# Nanobody mutations against a Thiomicrorhabdus gamma-glutamylcyclotransferase family protein

The nanobody (VHH) covered a largely helical, partly hydrophobic surface of its target, a gamma-glutamylcyclotransferase family protein from an unclassified Thiomicrorhabdus. Nothing was assayed: all structures and effects on binding were predicted by a model.

Target sequence: MNLFTYGSLMFPEVWQRVVRGNYASRKAYVSGMRRFAVKDELYPAVVEGKVEDRVDGVLYGGLNESDLMLLDVFEGDQYVRQTVTVTLEGGETTQAEVYVFKAQFRNLLEDRDWDAGQFGLQYLQEFIQREKDNFDLSRID

Starting binder: QVQLVETGGGLVQPGGSLRLSCTASGFTVRNYGMTWYRQAPGKQRELVAVIHKGDDRTNYTDSVRGRFTISRDNTKNMVYLQMNSLKPEDTAVYYCNVFLSESWGQGTQVTVSS

The predicted pose of the binder on its target:
Amino acid sequence: MNLFTYGSLMFPEVWQRVVRGNYASRKAYVSGMRRFAVKDELYPAVVEGKVEDRVDGVLYGGLNESDLMLLDVFEGDQYVRQTVTVTLEGGETTQAEVYVFKAQFRNLLEDRDWDAGQFGLQYLQEFIQREKDNFDLSRID
Amino acid sequence: QVQLVETGGGLVQPGGSLRLSCTASGFTVRNYGMTWYRQAPGKQRELVAVIHKGDDRTNYTDSVRGRFTISRDNTKNMVYLQMNSLKPEDTAVYYCNVFLSESWGQGTQVTVSS
């Protein structure tokens, strides 16, 4: 199973916290989708877009069943996996899963793209800390 | 301090059933995704089942789907694994854990043998 990522999971620091396996990654993009920032969150979402829209990201290949189950828990109930065609550097295409924001939550999207460069430089550590607070046993009754 | 204690393992014949229990202290299981893993001798620890935070959605690996059921009792702060139609390949030490935690308890041994 291949997974196309377009947000926080593109970053090894996030990916390695969720999956247990080691997977090759390659740059890729998906056409016909558009990425938005999510209101009050550090992460993005994608939805269907115009045919000329495109989202750049990272393709991970050969994911096992267990790691997909962990990724589904990590993404939660605002996203659903669906199969899309992605294009690799050099024009090769392949099928991959992508986490798409559910239509019922579209009001949570801001009318702006999510900035991956800014995320990596400025917000990655805060994102990781928020995820630790959500999934970490270190405290909280 | 956070603690998870697995119980309910034992020796059972093929086709039998066991119910594993996971008692949590130091945190509220309702607030976390919870998992069961197992480890057979000489193999890597593998995920068996998950129960999602909040909405109690569950998922299972194909090897156990339809035979095992993960559940939780938030009143007792416990997680369960109901194991039906057991097979010799289900023989392993079973561990419950919080989603993404790297701290493991002692586990509980399940042995399926005729």

Numbering is sequential along each chain, with no antibody scheme applied. The covered surface included the target's E65, M69, L70, V73 and F74, along with V18, F135 and L137. Each mutant was compared with the parent sequence, the best binder up to that point. All mutations were in the binder.

## V50K

V50, in CDR2, rested on the target's M69 and V73. Relative to the parent sequence, V50K seemed to strongly disfavor complex formation in the model. No reliable pose emerged, probably because a long, charged lysine suited this hydrophobic spot poorly.

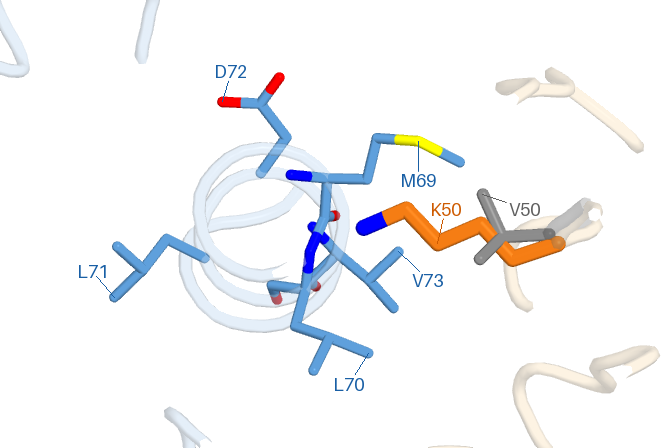
V50K laid onto the parent's pose near M69 and V73, with the old side chain gray, the new one orange and target residues blue. Only one of the repeated predictions is pictured each time, with dashes for its possible hydrogen bonds; the text follows the consensus of the predictions, so the two can differ.

## D55N, R57L, L100N and S101D

In CDR2, D55 lay near the target's like-charged D77, and R57 touched it. In CDR3, L100 met the target's V18 and F135, while S101 had no stable partner. The model suggested that these mutations left affinity far lower, and it could not place the binder with confidence. Losing the hydrophobic leucine may have contributed, but no mutation was isolated.

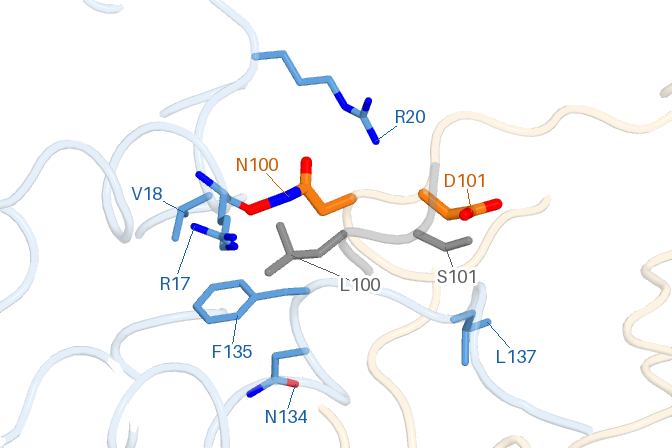
L100N and S101D near the target's V18 and F135.

## T28G, V50Y, L100Y and S101P

T28 (CDR1) and S101 made no lasting contact, whereas V50 lay against the target's M69 and V73, and L100 against V18 and F135. As a result of these mutations, predicted affinity decreased sharply. The pose was uncertain. The tyrosines may have been too bulky, or glycine and proline may have disturbed the loops.

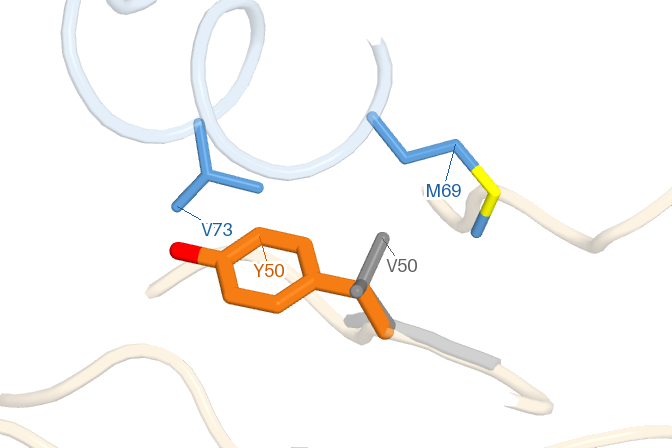
V50Y laid onto the parent's pose beside the target's M69 and V73.

## F27L and E102Y

F27, in CDR1, leaned on the target's L137, and E102, in CDR3, had no consistent contact. Against the parent sequence, the computed outcome was negative for binding. L27 only grazed the target's I140, and Y102 found no partner. Either the lost ring or the lost charge could have been responsible.

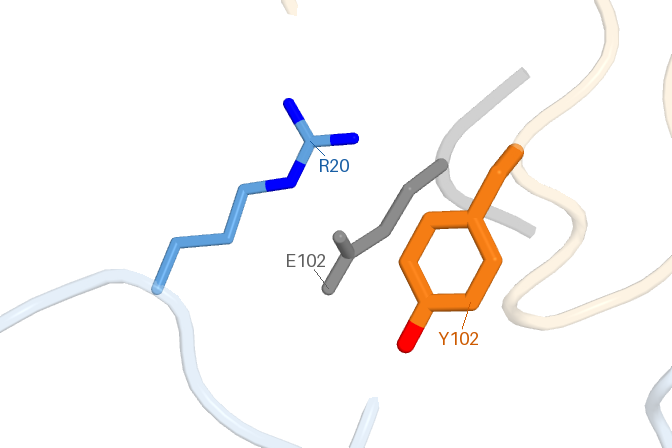
E102Y near the target's R20.

## V50L and F99M

V50 touched the target's M69 and V73, and F99, in CDR3, sat among L70, V73, F74 and F135. The predicted consequence was greatly weakened binding. No dependable pose remained. Both replacements were hydrophobic, which suggested that shape mattered at one or both positions.

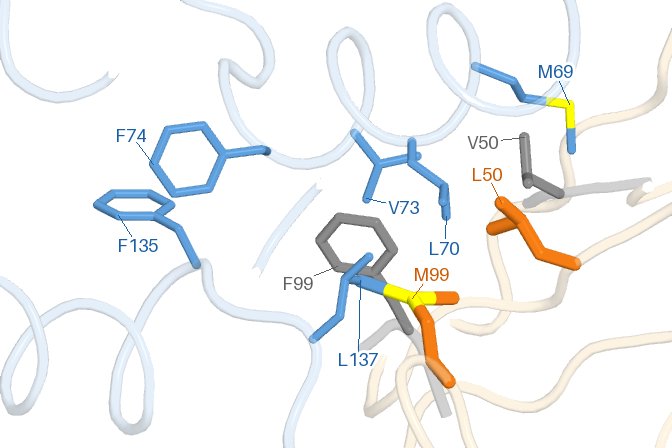
F99M and V50L near the target's M69, L70, V73 and F74.

## E102Q

E102 had no persistent contact with the target. E102Q left the binder's modelled hold looser. Q102 made no stable contact either, although the binder's V2 reached the target's I140. Glutamine keeps roughly the same size without the charge, so a lost attraction to the target's nearby R20 could explain both this mutant and the one carrying E102Y.

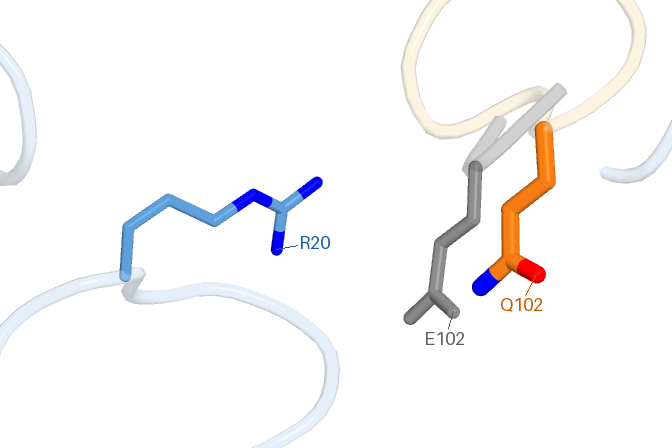
E102Q near the target's R20.

## F99N and L100F

F99 contacted the target's L70, V73, F74 and F135, and L100 contacted V18 and F135. In the model, the pair seemed to disfavor complex formation heavily. The binder could not be reliably positioned. A small polar asparagine probably covered the hydrophobic patch poorly, though L100F may have shared the blame.

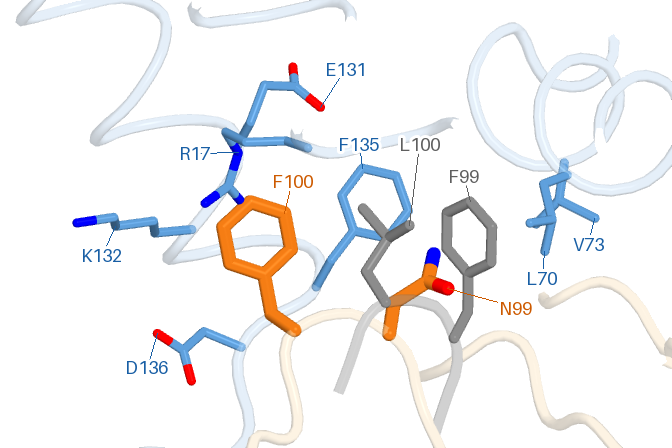
L100F and F99N laid onto the parent's pose near the target's L70, V73 and F135.

## L100R

L100 nestled against the target's V18 and F135. The model suggested that L100R left affinity lower than before. R100 kept F135 but exchanged V18 for the target's R17. Bringing positive charges together while giving up a hydrophobic contact was the likely cost.

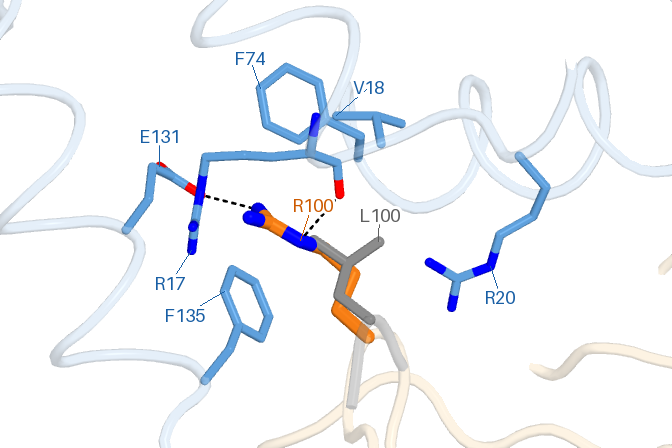
L100R near the target's R17, V18 and F135.

## N59D

N59, in CDR2, lay on the target's M69. As a result of N59D, predicted affinity increased, and this mutant became the parent sequence. D59 kept M69 and sat close to the target's D72. Like charges normally repel, so these contacts did not explain the gain.

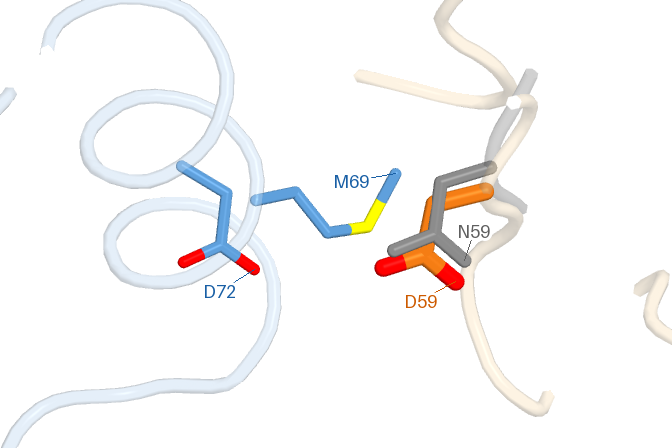
N59D beside the target's M69 and D72.

## G26L, F27Y, H52L and V98S

In the new parent, G26 (CDR1) brushed the target's I140, F27 and V98 (CDR3) touched L137, and H52 (CDR2) met D72 and V73. The computed outcome of these mutations was strongly negative for binding. No trustworthy pose was found. All three loops had changed, so the cause could not be narrowed down.

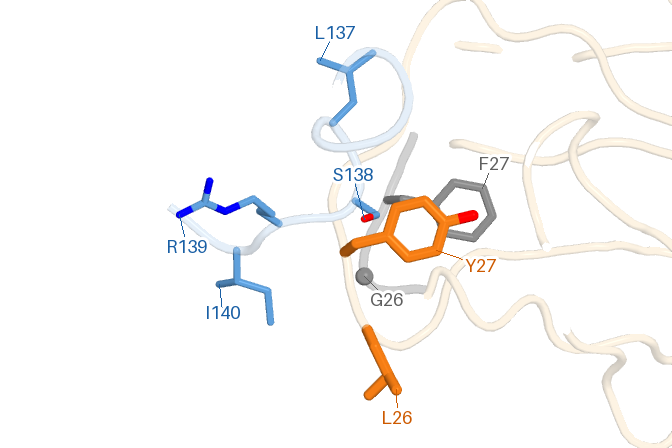
F27Y and G26L near the target's L137 and I140.

## H52Y, D55R, D59L and F99L

H52 touched the target's D72 and V73, D55 skimmed D77, D59 lay on M69 near D72, and F99 covered L70, V73, F74 and F135. The expected consequence was much weaker binding. The model settled on no clear pose. Losing the F99 ring and the favored D59 were both plausible causes.

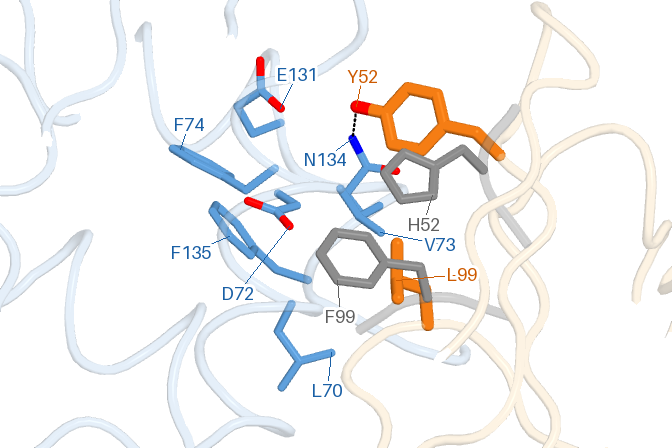
F99L and H52Y near the target's L70, D72, V73 and F74.

## V50I and L100F

V50 sat on the target's M69 and V73, and L100 now touched F135. These mutations left the predicted hold far looser. The pose was again unreliable. Both side chains had grown while staying hydrophobic, hinting at limited room at one or both sites.

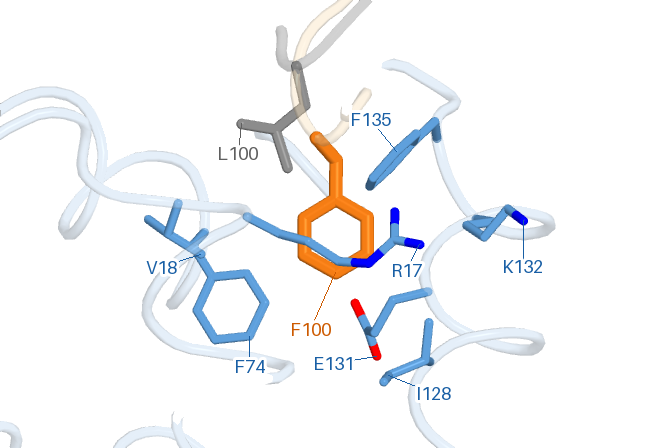
L100F near the target's V18, F74 and F135.

## D59R

D59 rested on the target's M69, close to D72. Relative to the parent sequence, D59R seemed to strongly disfavor the modelled complex. R59 touched D72 but left M69, and the binder's V50 lost M69 while H52 lost D72. New contacts from R57 to the target's D77 and from L100 to V18 did not compensate. Despite its complementary charge, arginine was perhaps too long for a site that accepted asparagine and aspartate.

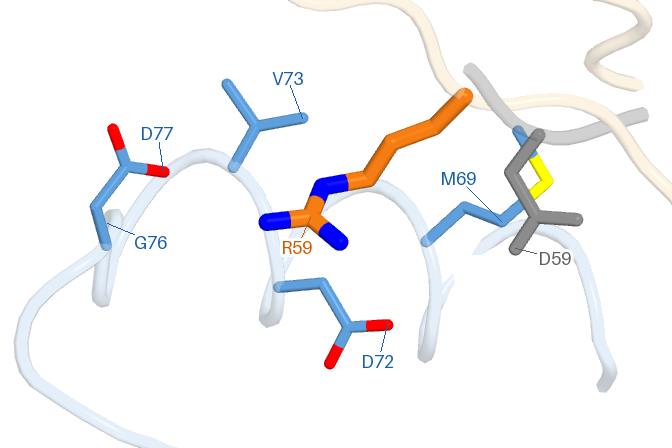
D59R near the target's M69, D72 and V73.

## N31D, Y32R, D55G and S101H

In CDR1, N31 had no stable partner and Y32 touched the target's L137 and I140. D55 skimmed the target's D77, and S101 made no lasting contact. The model suggested that these mutations left affinity higher, and all were carried forward.

R32 lay against the target's F135, while D31, G55 and H101 had no regular partners. The binder's R57 gained a salt bridge to D77, and F27 and V98 left L137. Removing the D55 charge may have helped that bridge form, but no single mutation could be credited.

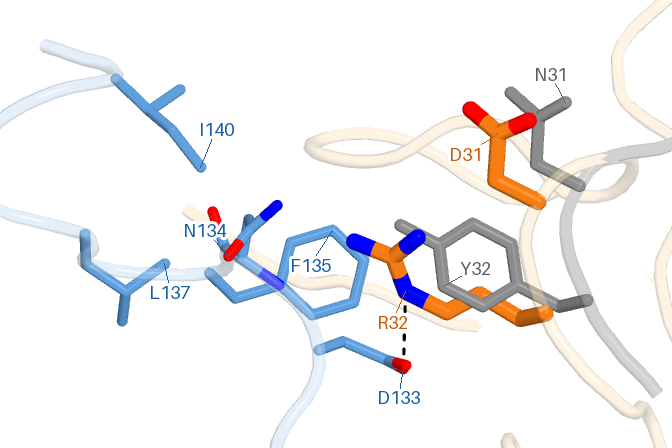
Y32R and N31D near the target's F135, L137 and I140.

## G26R and R32N

G26 no longer had a consistent contact, and R32 touched the target's F135. As a result of the pair, computed affinity increased, and both mutations entered the parent sequence. R26 found no partner, and N32 retained F135. In CDR3, V98 gained the target's F135, F99 gained V18 and L100 gained R17. The benefit may have been indirect, through better seating of that loop.

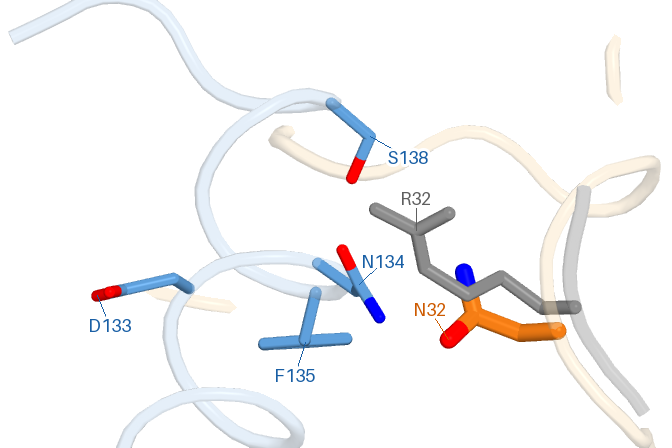
R32N near the target's F135.

## F27M

F27 now lay against the target's F135. The computed outcome of F27M was about flat for binding, and the parent sequence was kept. M27 preserved the contact, while the binder's T28 gained hydrogen bonds to the backbone of the target's S138 and touched I140. A flexible hydrophobic side chain apparently could stand in for the ring, but the added contacts brought no clear advantage.

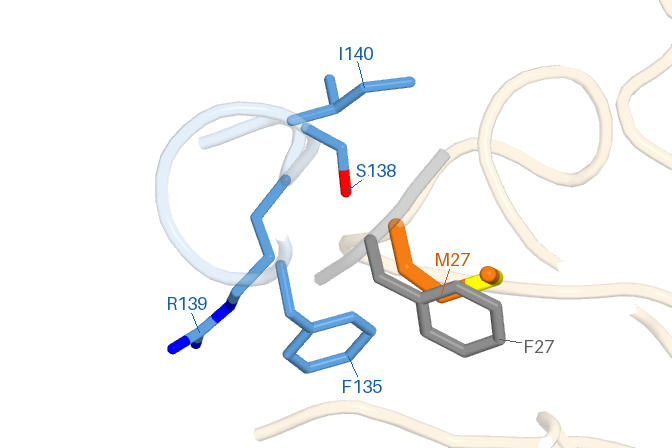
F27M near the target's F135, S138 and I140.

## R26G, H52Y, D59N and H101S

R26 had no stable contact, H52 met the target's D72 and V73, and D59 lay on M69 near D72. H101 by now hydrogen-bonded to the target's E131 and lay against E131, K132 and F135. The predicted consequence of these mutations was substantially weakened binding.

Y52 kept only V73, N59 kept M69, S101 just reached L137, and G26 grazed L137, R139 and I140. The binder's V2, F27 and N32 left F135, although F99 gained it, and V2 and V98 picked up L137. Breaking up the cluster around F135 and reversing N59D both probably contributed.

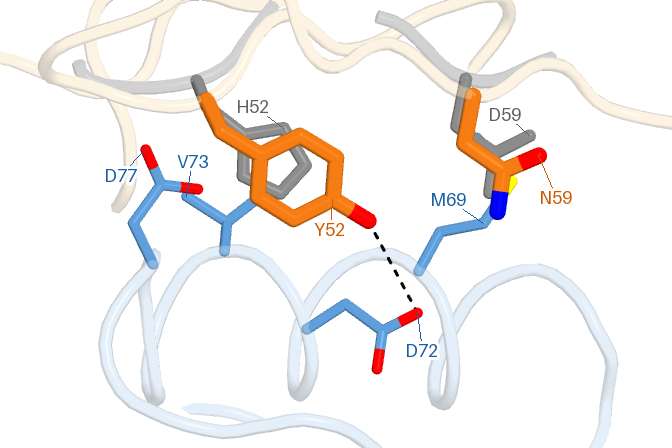
H52Y and D59N near the target's M69, D72 and V73.

## The best design

The best design carried G26R, N31D, Y32N, D55G, N59D and S101H. It was predicted to bind far better than the starting nanobody, with a confidently modelled interface.

Final binder: QVQLVETGGGLVQPGGSLRLSCTASRFTVRDNGMTWYRQAPGKQRELVAVIHKGGDRTDYTDSVRGRFTISRDNTKNMVYLQMNSLKPEDTAVYYCNVFLHESWGQGTQVTVSS

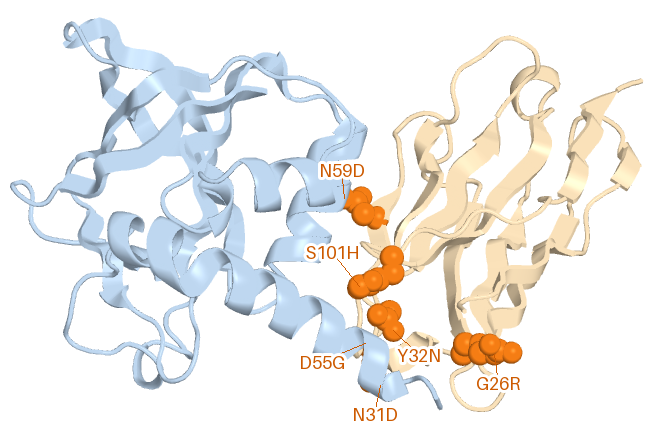
The whole final complex, with the target pale blue, the binder pale orange and side chains that differ from the start as orange spheres.

## What the predictions favored

The predictions favored close hydrophobic coverage of the target's M69, L70, V73 and F74 by the binder's L47, V50, F99 and L100, with H52 alongside. Small valine suited position 50, phenylalanine position 99 and leucine position 100. Every mutant altering these three fared worse, though only V50K and L100R were tried alone.

The target's F135 formed another anchor, surrounded by the binder's V2, F27, N32, V98 and H101, with methionine tolerated at 27. Polar contacts lined the edges: the binder's R65 and D62 backbone engaged the target's E65, H101 hydrogen-bonded to E131, and E102 formed a salt bridge with R20. Position 59 did best with aspartate, despite the target's neighboring D72.

The predictions argued against lysine at 50, arginine at 59 or 100, and removing the negative charge at 102, and less firmly against extra bulk at 50 or 100.